The target was a glycoside hydrolase family protein from Pseudomonadota, or possibly one domain of it: MKPGAIHFGTTEGVKVGDKTTPVRALIRLRADAAEKEVALRRCFGDVKLYQREWDAFVGLAHNAGATSVCMNNERTGPSTIVQRLQANDHKGACEAILLYDRAGQVNKPQDRCSHPDNRTCRGVWTDRQRLRAMCLGEPMP

The starting binder was a nanobody: DVQLVESGGGLVQPGGSLRLSCAASESISGVLFIAWYRQGPGEQRELVAVILSAGIERYADSVKGRFTISRDNAKNMVYLLMSNLRPEDTAVYYCNRGKPFPWGQGTQVTVSS

The two are predicted to dock like this:
């Protein structure tokens, strides 16, 4: 496949005089989103999801990576989300989104994005609460 | 409800090989993961290997490089190929889909001279 797709917001590597249009940038962004979706469809198999549930898990994959949605932290087995979906526990799978409250090493409780004293990644925690609400079909916080 | 039945256990000498089978009562093409566990004498049941619907395989450190998990969706089978067996691999082996699914009877593997 030919390289050279034009990126919306591309920085280095764009030639002087080249123009990125919103249509071409959106096409590339859509292709990248499809890769996350393909990865999730593989690990979610034939599980039937409401659109809101699917959208929430795709959103989580964009923020935390598809591998972290599919595998546990140690990468030794399935994630809590996958385990709960296998048990047909969709509400519990949605709640498990809140487990994704790290932006790096957690050496102290305050390193968790969910901790009230955290000052570095509270936006991650806010995003997880939004995704959980979307997943459950609840009003956005 | 997918039922899983273990078989293929037996007595084997150290360094030997054995293939365990996990026969599913229904199609496993839609099953998100299936794992092998083992329980040795006086020990708790421990995870040995897992295979996910995407074909991703993961192994406990104690068996890496010696055991291989695989699945055959056409035959509704999951396998555990055990190589270079050691006496500490002696255990009842189970395949399972994780909580809350019931455990089968397992299959005994005994590694002894």
């Amino acid at each position: 496949m030919k390289p050279g797709a034009i990126h919306f917001g591309t920085t280095e590597g764009v030639k002087v005089g080249d123009k990125t249009t919103p249509v071409r940038a959106l096409i590339r962004l859509r292709a990248d989103a499809a890769e996350k979706e393909v990865a999730l469809r593989r690990c979610f198999g034939d599980v039937k999801l409401y659109q809101r549930e699917w959208d929430a898990f795709v959103g989580l994959a964009h923020n935390a990576g598809a591998t972290s949605v599919c595998m546990n932290n140690e990468r030794t087995g399935p994630s809590t989300i996958v385990q709960r979906l296998q048990a047909n526990d969709h509400k519990g799978a949605c709640e498990a989104i809140l487990l994704y409250d790290r932006a790096g090493q957690v050496n102290k409780p305050q390193d968790r994005c969910s901790h009230p004293d955290n000052r570095t990644c509270r936006g991650v925690w806010t995003d997880r609460q939004r995704l959980r609400a979307m997943c459950l079909g609840e009003p956005m916080p | 409800d997918v039922q899983l039945v273990e078989s293929g256990g037996g007595l084997v000498q150290p360094g030997g090989s054995l293939r365990l089978s996990c026969a599913a009562s229904e199609s496993i093409s839609g099953v998100l993961f299936i794992a092998w566990y083992r329980q040795g004498p006086g020990e708790q049941r421990e995870l040995v290997a897992v295979i996910l619907s995407a074909g991703i395989e993961r192994y406990a450190d104690s068996v890496k490089g010696r055991f291989t998990i695989s699945r055959d969706n056409a035959k509704n089978m999951v396998y555990l190929l055990m190589s270079n067996l050691r006496p500490e691999d002696t255990a009842v082996y189970y395949c399972n889909r994780g909580k809350p699914f019931p455990w089968g009877q397992g299959t005994q593997v005994t590694v002894s001279s």

The site comprised helical and loop residues around target positions 41–47 and 67–87. Initially, the binder's CDR1 lay against a hydrophobic patch including Phe44 and Val82, CDR2 reached Arg42 and Met71, and CDR3 met Gln86 and Ala87. Both chains are numbered sequentially, without an antibody scheme. All structures and binding outcomes here were predicted computationally rather than measured.

The first step put threonine in place of Leu32, which contacted target Phe44, Val47, Val82, Leu85 and Gln86, and proline in place of Ala54, beside target Arg42. Predicted affinity fell sharply. No reliable pose emerged, and either lost hydrophobic surface or a stiffened CDR2 could have been responsible.

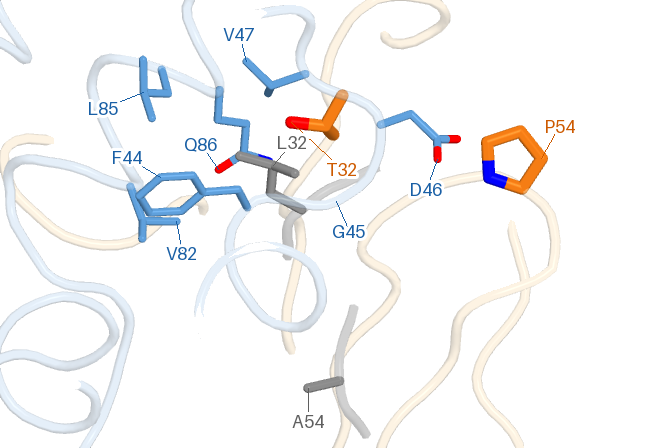
Threonine at 32 and proline at 54, with target Phe44, Val47, Val82 and Gln86; old side chains are gray, new ones orange and target residues blue. In every panel, a dashed line is a polar contact in that particular model; only those that persist from model to model count as bonds in the text.

Next came glycine in place of Leu52, which grazed target Cys70 and Met71, and tyrosine in place of Ala54, against target Arg42. The pair was predicted to be strongly deleterious. The binder could not be placed with confidence, perhaps because of a gap at 52 or crowding at 54.

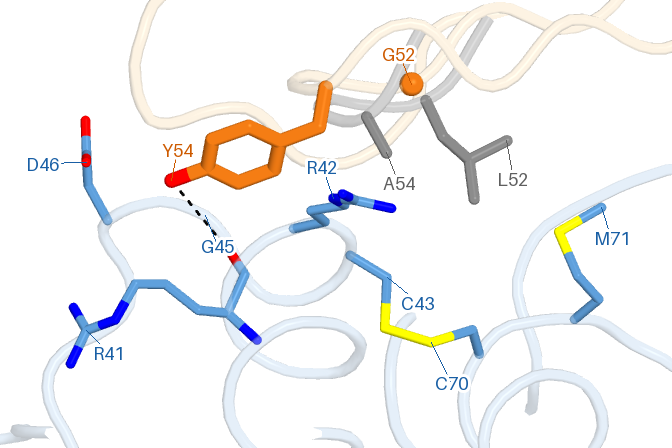
Glycine at 52 and tyrosine at 54, with target Arg42, Cys70 and Met71.

The third step combined isoleucine in place of Val31, which brushed target Gln86, with glycine in place of Ala54, again beside Arg42. Predicted affinity rose, and both edits were carried forward. Ile31 remained peripheral, while Gly54 formed a backbone hydrogen bond with Arg42, whose bond to binder Ser53 disappeared. Framework Leu47 also reached target Thr76. Glycine may have let the backbones approach, though its effect was not isolated.

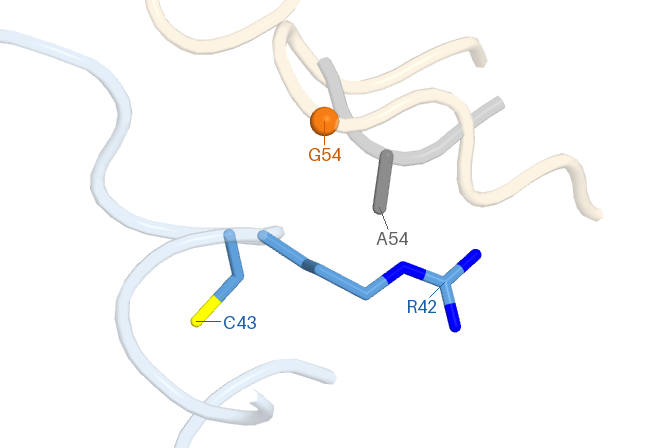
Glycine at 54, with target Arg42 and Cys43.

Asparagine in place of Ser29 was then paired with proline in place of Ile31, at positions that only skimmed target Asp46 and Gln86, respectively. This was a much poorer predicted binder. Asn29 held no steady contact and Pro31 still brushed Gln86, differences too small to explain the result.

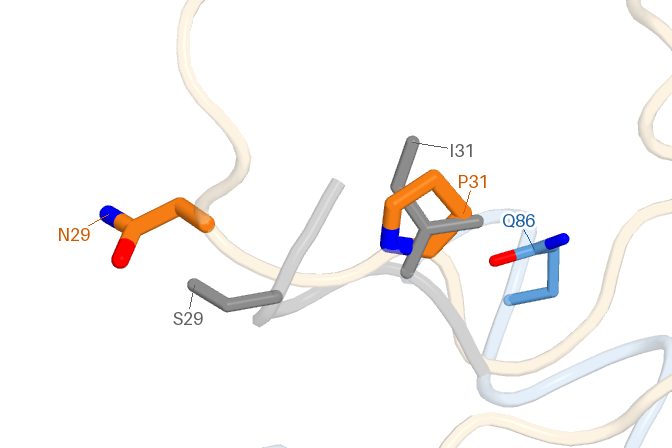
Asparagine at 29 and proline at 31, with target Gln86.

The fifth step placed methionine in place of Leu52, which now rested on target Cys43 and Met71. The edit was predicted to stabilize the complex and was kept. Met52 retained those partners and added Cys70 and Val82, suggesting that a longer, flexible side chain filled the hydrophobic space better. Binder Ser53 and Gly55 gained hydrogen bonds to the backbones of target Phe44 and Arg42, respectively.

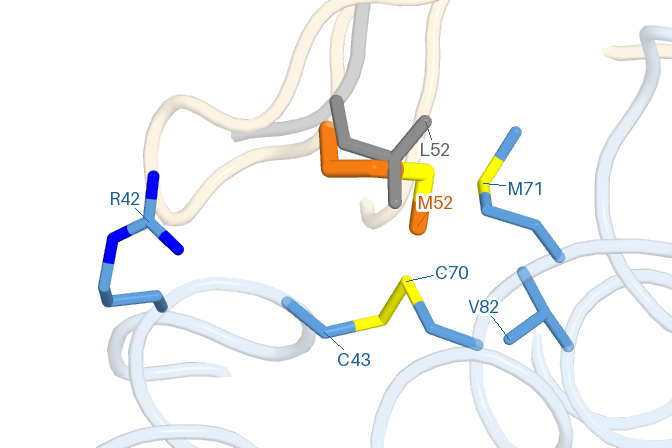
Methionine at 52, with target Cys43, Cys70, Met71 and Val82.

Glutamate was next tried in place of Leu32, over target Phe44, Val47, Val82 and Leu85. The predicted effect was strongly negative. No dependable pose remained, probably because burying a charge among nonpolar groups is costly.

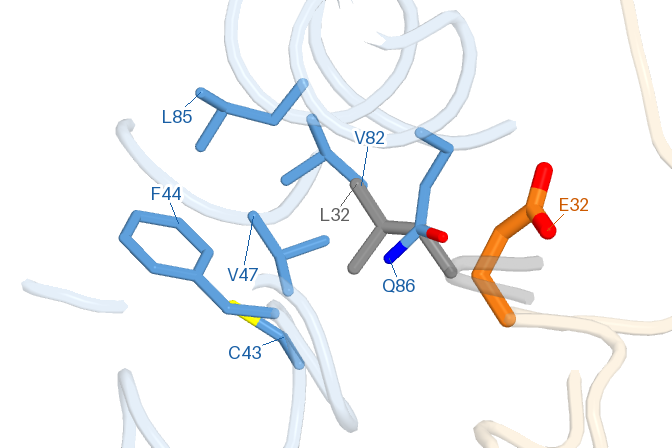
Glutamate at 32, with target Phe44, Val47, Val82 and Leu85.

The seventh step introduced leucine in place of Phe33, which contacted target Pro78, Val82 and Gln86, and histidine in place of Arg58, against target Met71. Predicted affinity dropped far below that of the best design so far. Leu33 lost Val82, while His58 kept Met71 and added Gly77. The smaller leucine may have covered the patch less well, although either edit could have contributed.

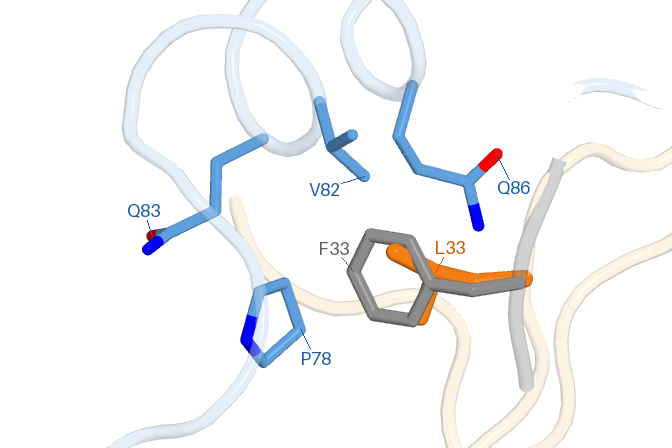
Leucine at 33, with target Pro78, Val82 and Gln86.

Glutamine in place of Leu32, on the hydrophobic patch, then accompanied threonine in place of Arg58, beside target Met71. Together they were predicted to be neutral and were not retained. Gln32 gave up target Val47 and Leu85 but hydrogen-bonded to the Phe44 backbone, while Thr58 bonded to that of Thr76. These bonds may have offset the lost packing, with glutamine avoiding glutamate's charge.

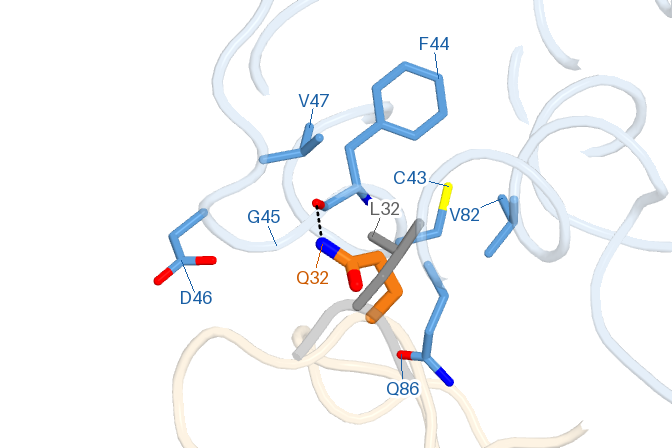
Glutamine at 32, with target Phe44, Val82 and Gln86.

At the same positions, the ninth step tested valine in place of Leu32 and lysine in place of Arg58. The combination was predicted to destabilize the complex greatly. Val32 lost target Val47, Val82 and Leu85, whereas Lys58 kept Met71 and added Thr76. Valine's short reach was a plausible cause, though not separable from the lysine edit.

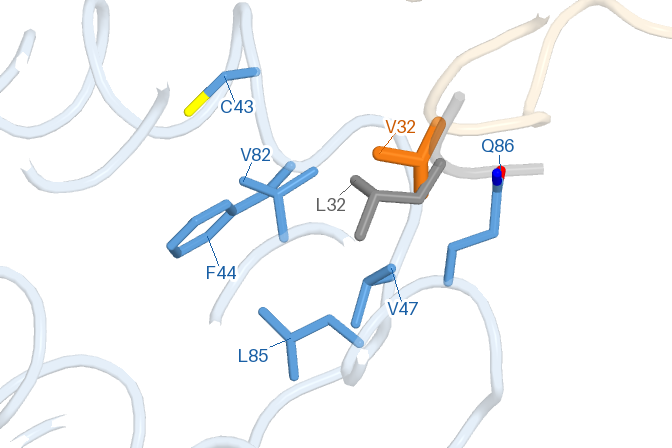
Valine at 32, with target Phe44, Val47, Val82 and Leu85.

In CDR3, glycine was put in place of Phe101, which lay against target Gln86 and Ala87. Predicted affinity fell. Gly101 made no lasting contact and binder Pro100 lost Ala87, suggesting that the ring held this loop against the helix.

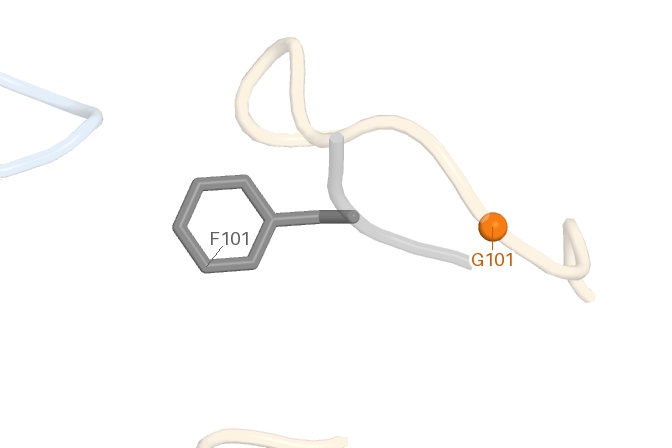
Glycine at 101, with the earlier binder superposed on the new pose.

The eleventh step tried isoleucine in place of Phe33, against target Pro78, Val82 and Gln86. This single edit was predicted to be highly deleterious. The pose became uncertain, and with the leucine result this suggested that a branched aliphatic group could not replace the broad ring.

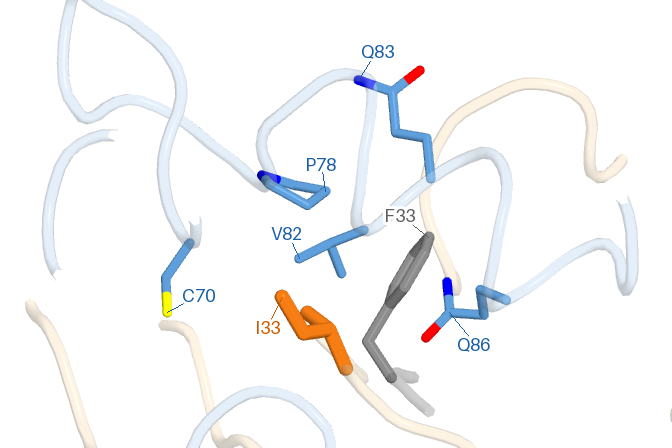
Isoleucine at 33, with target Pro78, Val82 and Gln86.

Glutamate in place of Ser53 and tyrosine in place of Gly54 followed, where the old residues hydrogen-bonded to the backbones of target Phe44 and Cys43, respectively. The variant was a far poorer predicted binder. It lacked a credible pose; tyrosine may have crowded the backbone, or glutamate may have been repelled by target Asp46.

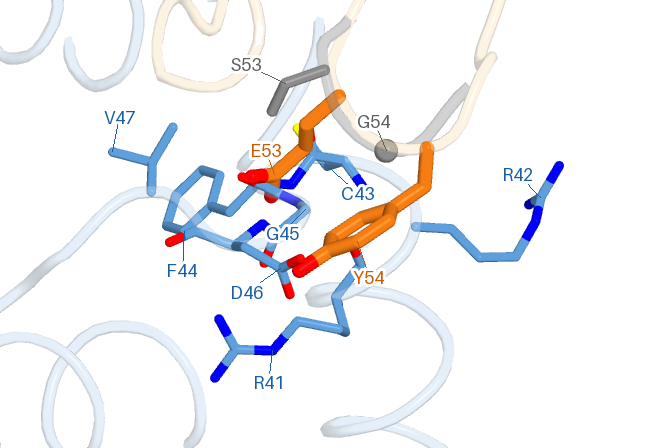
Glutamate at 53 and tyrosine at 54 near target Cys43, Phe44 and Asp46, with the variant superposed on the earlier pose.

The thirteenth step put asparagine in place of Ser53, the partner of the target's Phe44 backbone. The predicted effect was positive, and the variant became the best design so far. Asn53 bonded instead to the backbone of target Asp46 and rested against Gly45 and Val47. Its longer, uncharged side chain apparently added packing while preserving a polar contact.

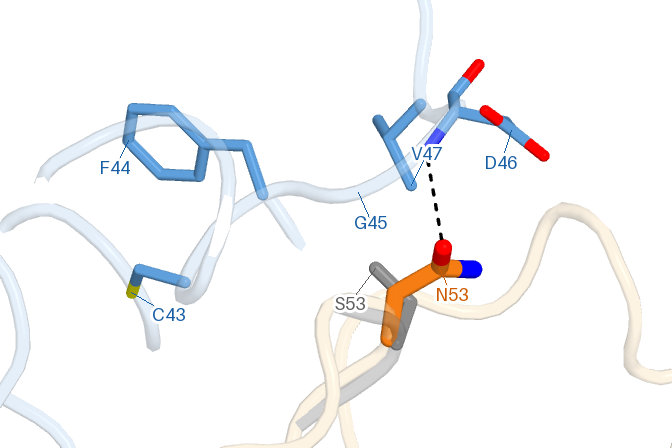
Asparagine at 53, with target Gly45, Asp46 and Val47.

Arginine in place of Gly54, whose backbone bonded to target Cys43, was then combined with threonine in place of Tyr59, which grazed target Thr76. Predicted affinity fell steeply. Arg54 met target Arg42 and formed a salt bridge with Asp46, but the Cys43 bond disappeared, as did binder Asn53's contacts with Asp46 and Val47. Thr59 remained marginal. Bulk at 54 may have displaced the loop, though the threonine could also have mattered.

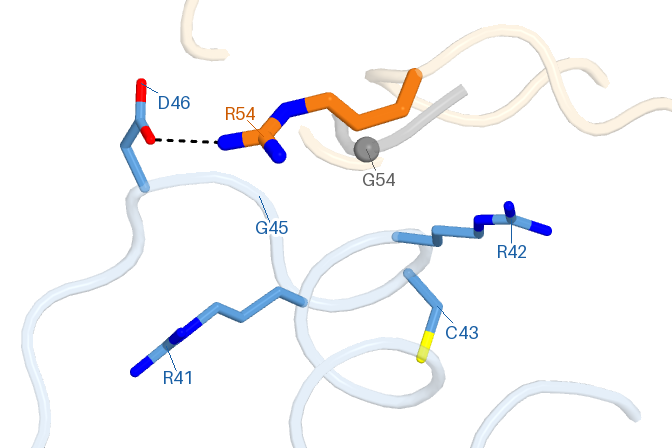
Arginine at 54, with target Arg42, Cys43 and Asp46.

Isoleucine was next put in place of Phe101, beside target Gln86 and Ala87. The edit was predicted to destabilize the complex. Like glycine, it held no steady contact, and binder Pro100 again left Ala87, so hydrophobicity alone seemed insufficient.

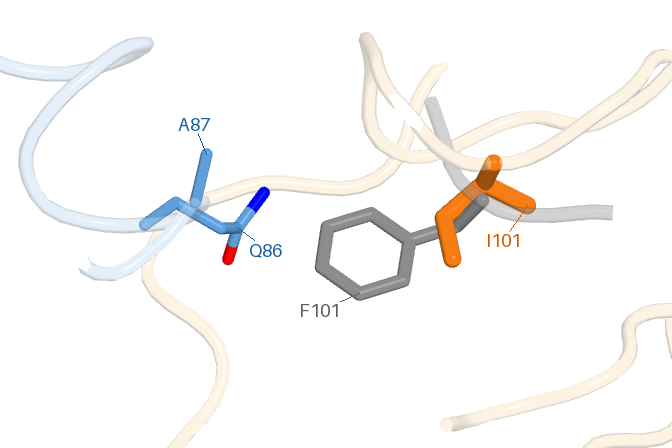
Isoleucine at 101, with target Gln86 and Ala87.

Another step paired alanine in place of Met52, which contacted target Cys43, Cys70, Met71 and Val82, with methionine in place of Arg58, also against Met71. The predicted effect was markedly negative. No trustworthy pose was found. As with glycine earlier, shrinking residue 52 may have left a cavity, but neither edit was tested alone.

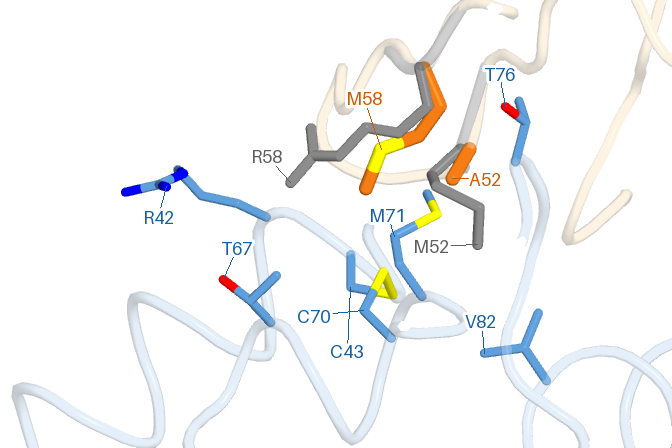
Alanine at 52 and methionine at 58 near target Cys43, Cys70, Met71 and Val82, with the variant superposed on the earlier pose.

The best design overall came from the thirteenth step and carried Ile31, Met52, Asn53 and Gly54. It was a far better predicted binder than the start, with a confidently modelled interface: DVQLVESGGGLVQPGGSLRLSCAASESISGILFIAWYRQGPGEQRELVAVIMNGGIERYADSVKGRFTISRDNAKNMVYLLMSNLRPEDTAVYYCNRGKPFPWGQGTQVTVSS

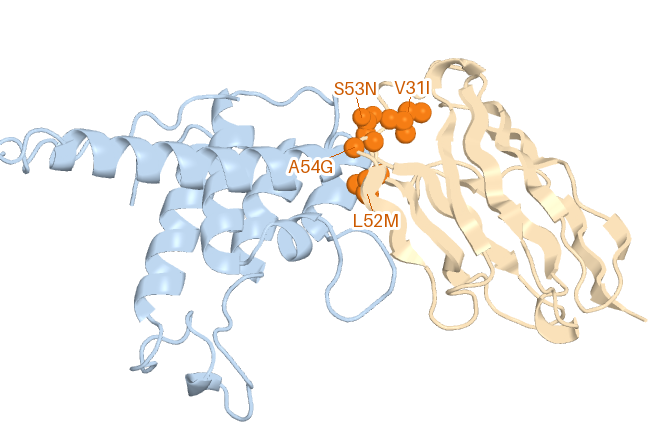
The final complex, with the target pale blue, the binder pale orange and side chains differing from the start as orange spheres.

Against this target, the predictions favor hydrophobic coverage bordered by hydrogen bonds to the backbone. Binder position 32 suits leucine over target Phe44, Val47, Val82 and Leu85, although glutamine was tolerated alongside Thr58. Position 52 favors methionine, reaching target Cys43, Cys70, Met71 and Val82. Phenylalanine is preferred at 33, against target Pro78, Val82 and Gln86, and at 101, against Gln86 and Ala87. Along target residues 42–47, the predictions favor asparagine at 53 and glycine at 54, keeping CDR2 close to the backbone. They argue against negative charge at 32 and aliphatic replacements for either ring. Less certainly, because the edits came in pairs, they also disfavor short side chains at 32 or 52 and bulky residues or proline at 54.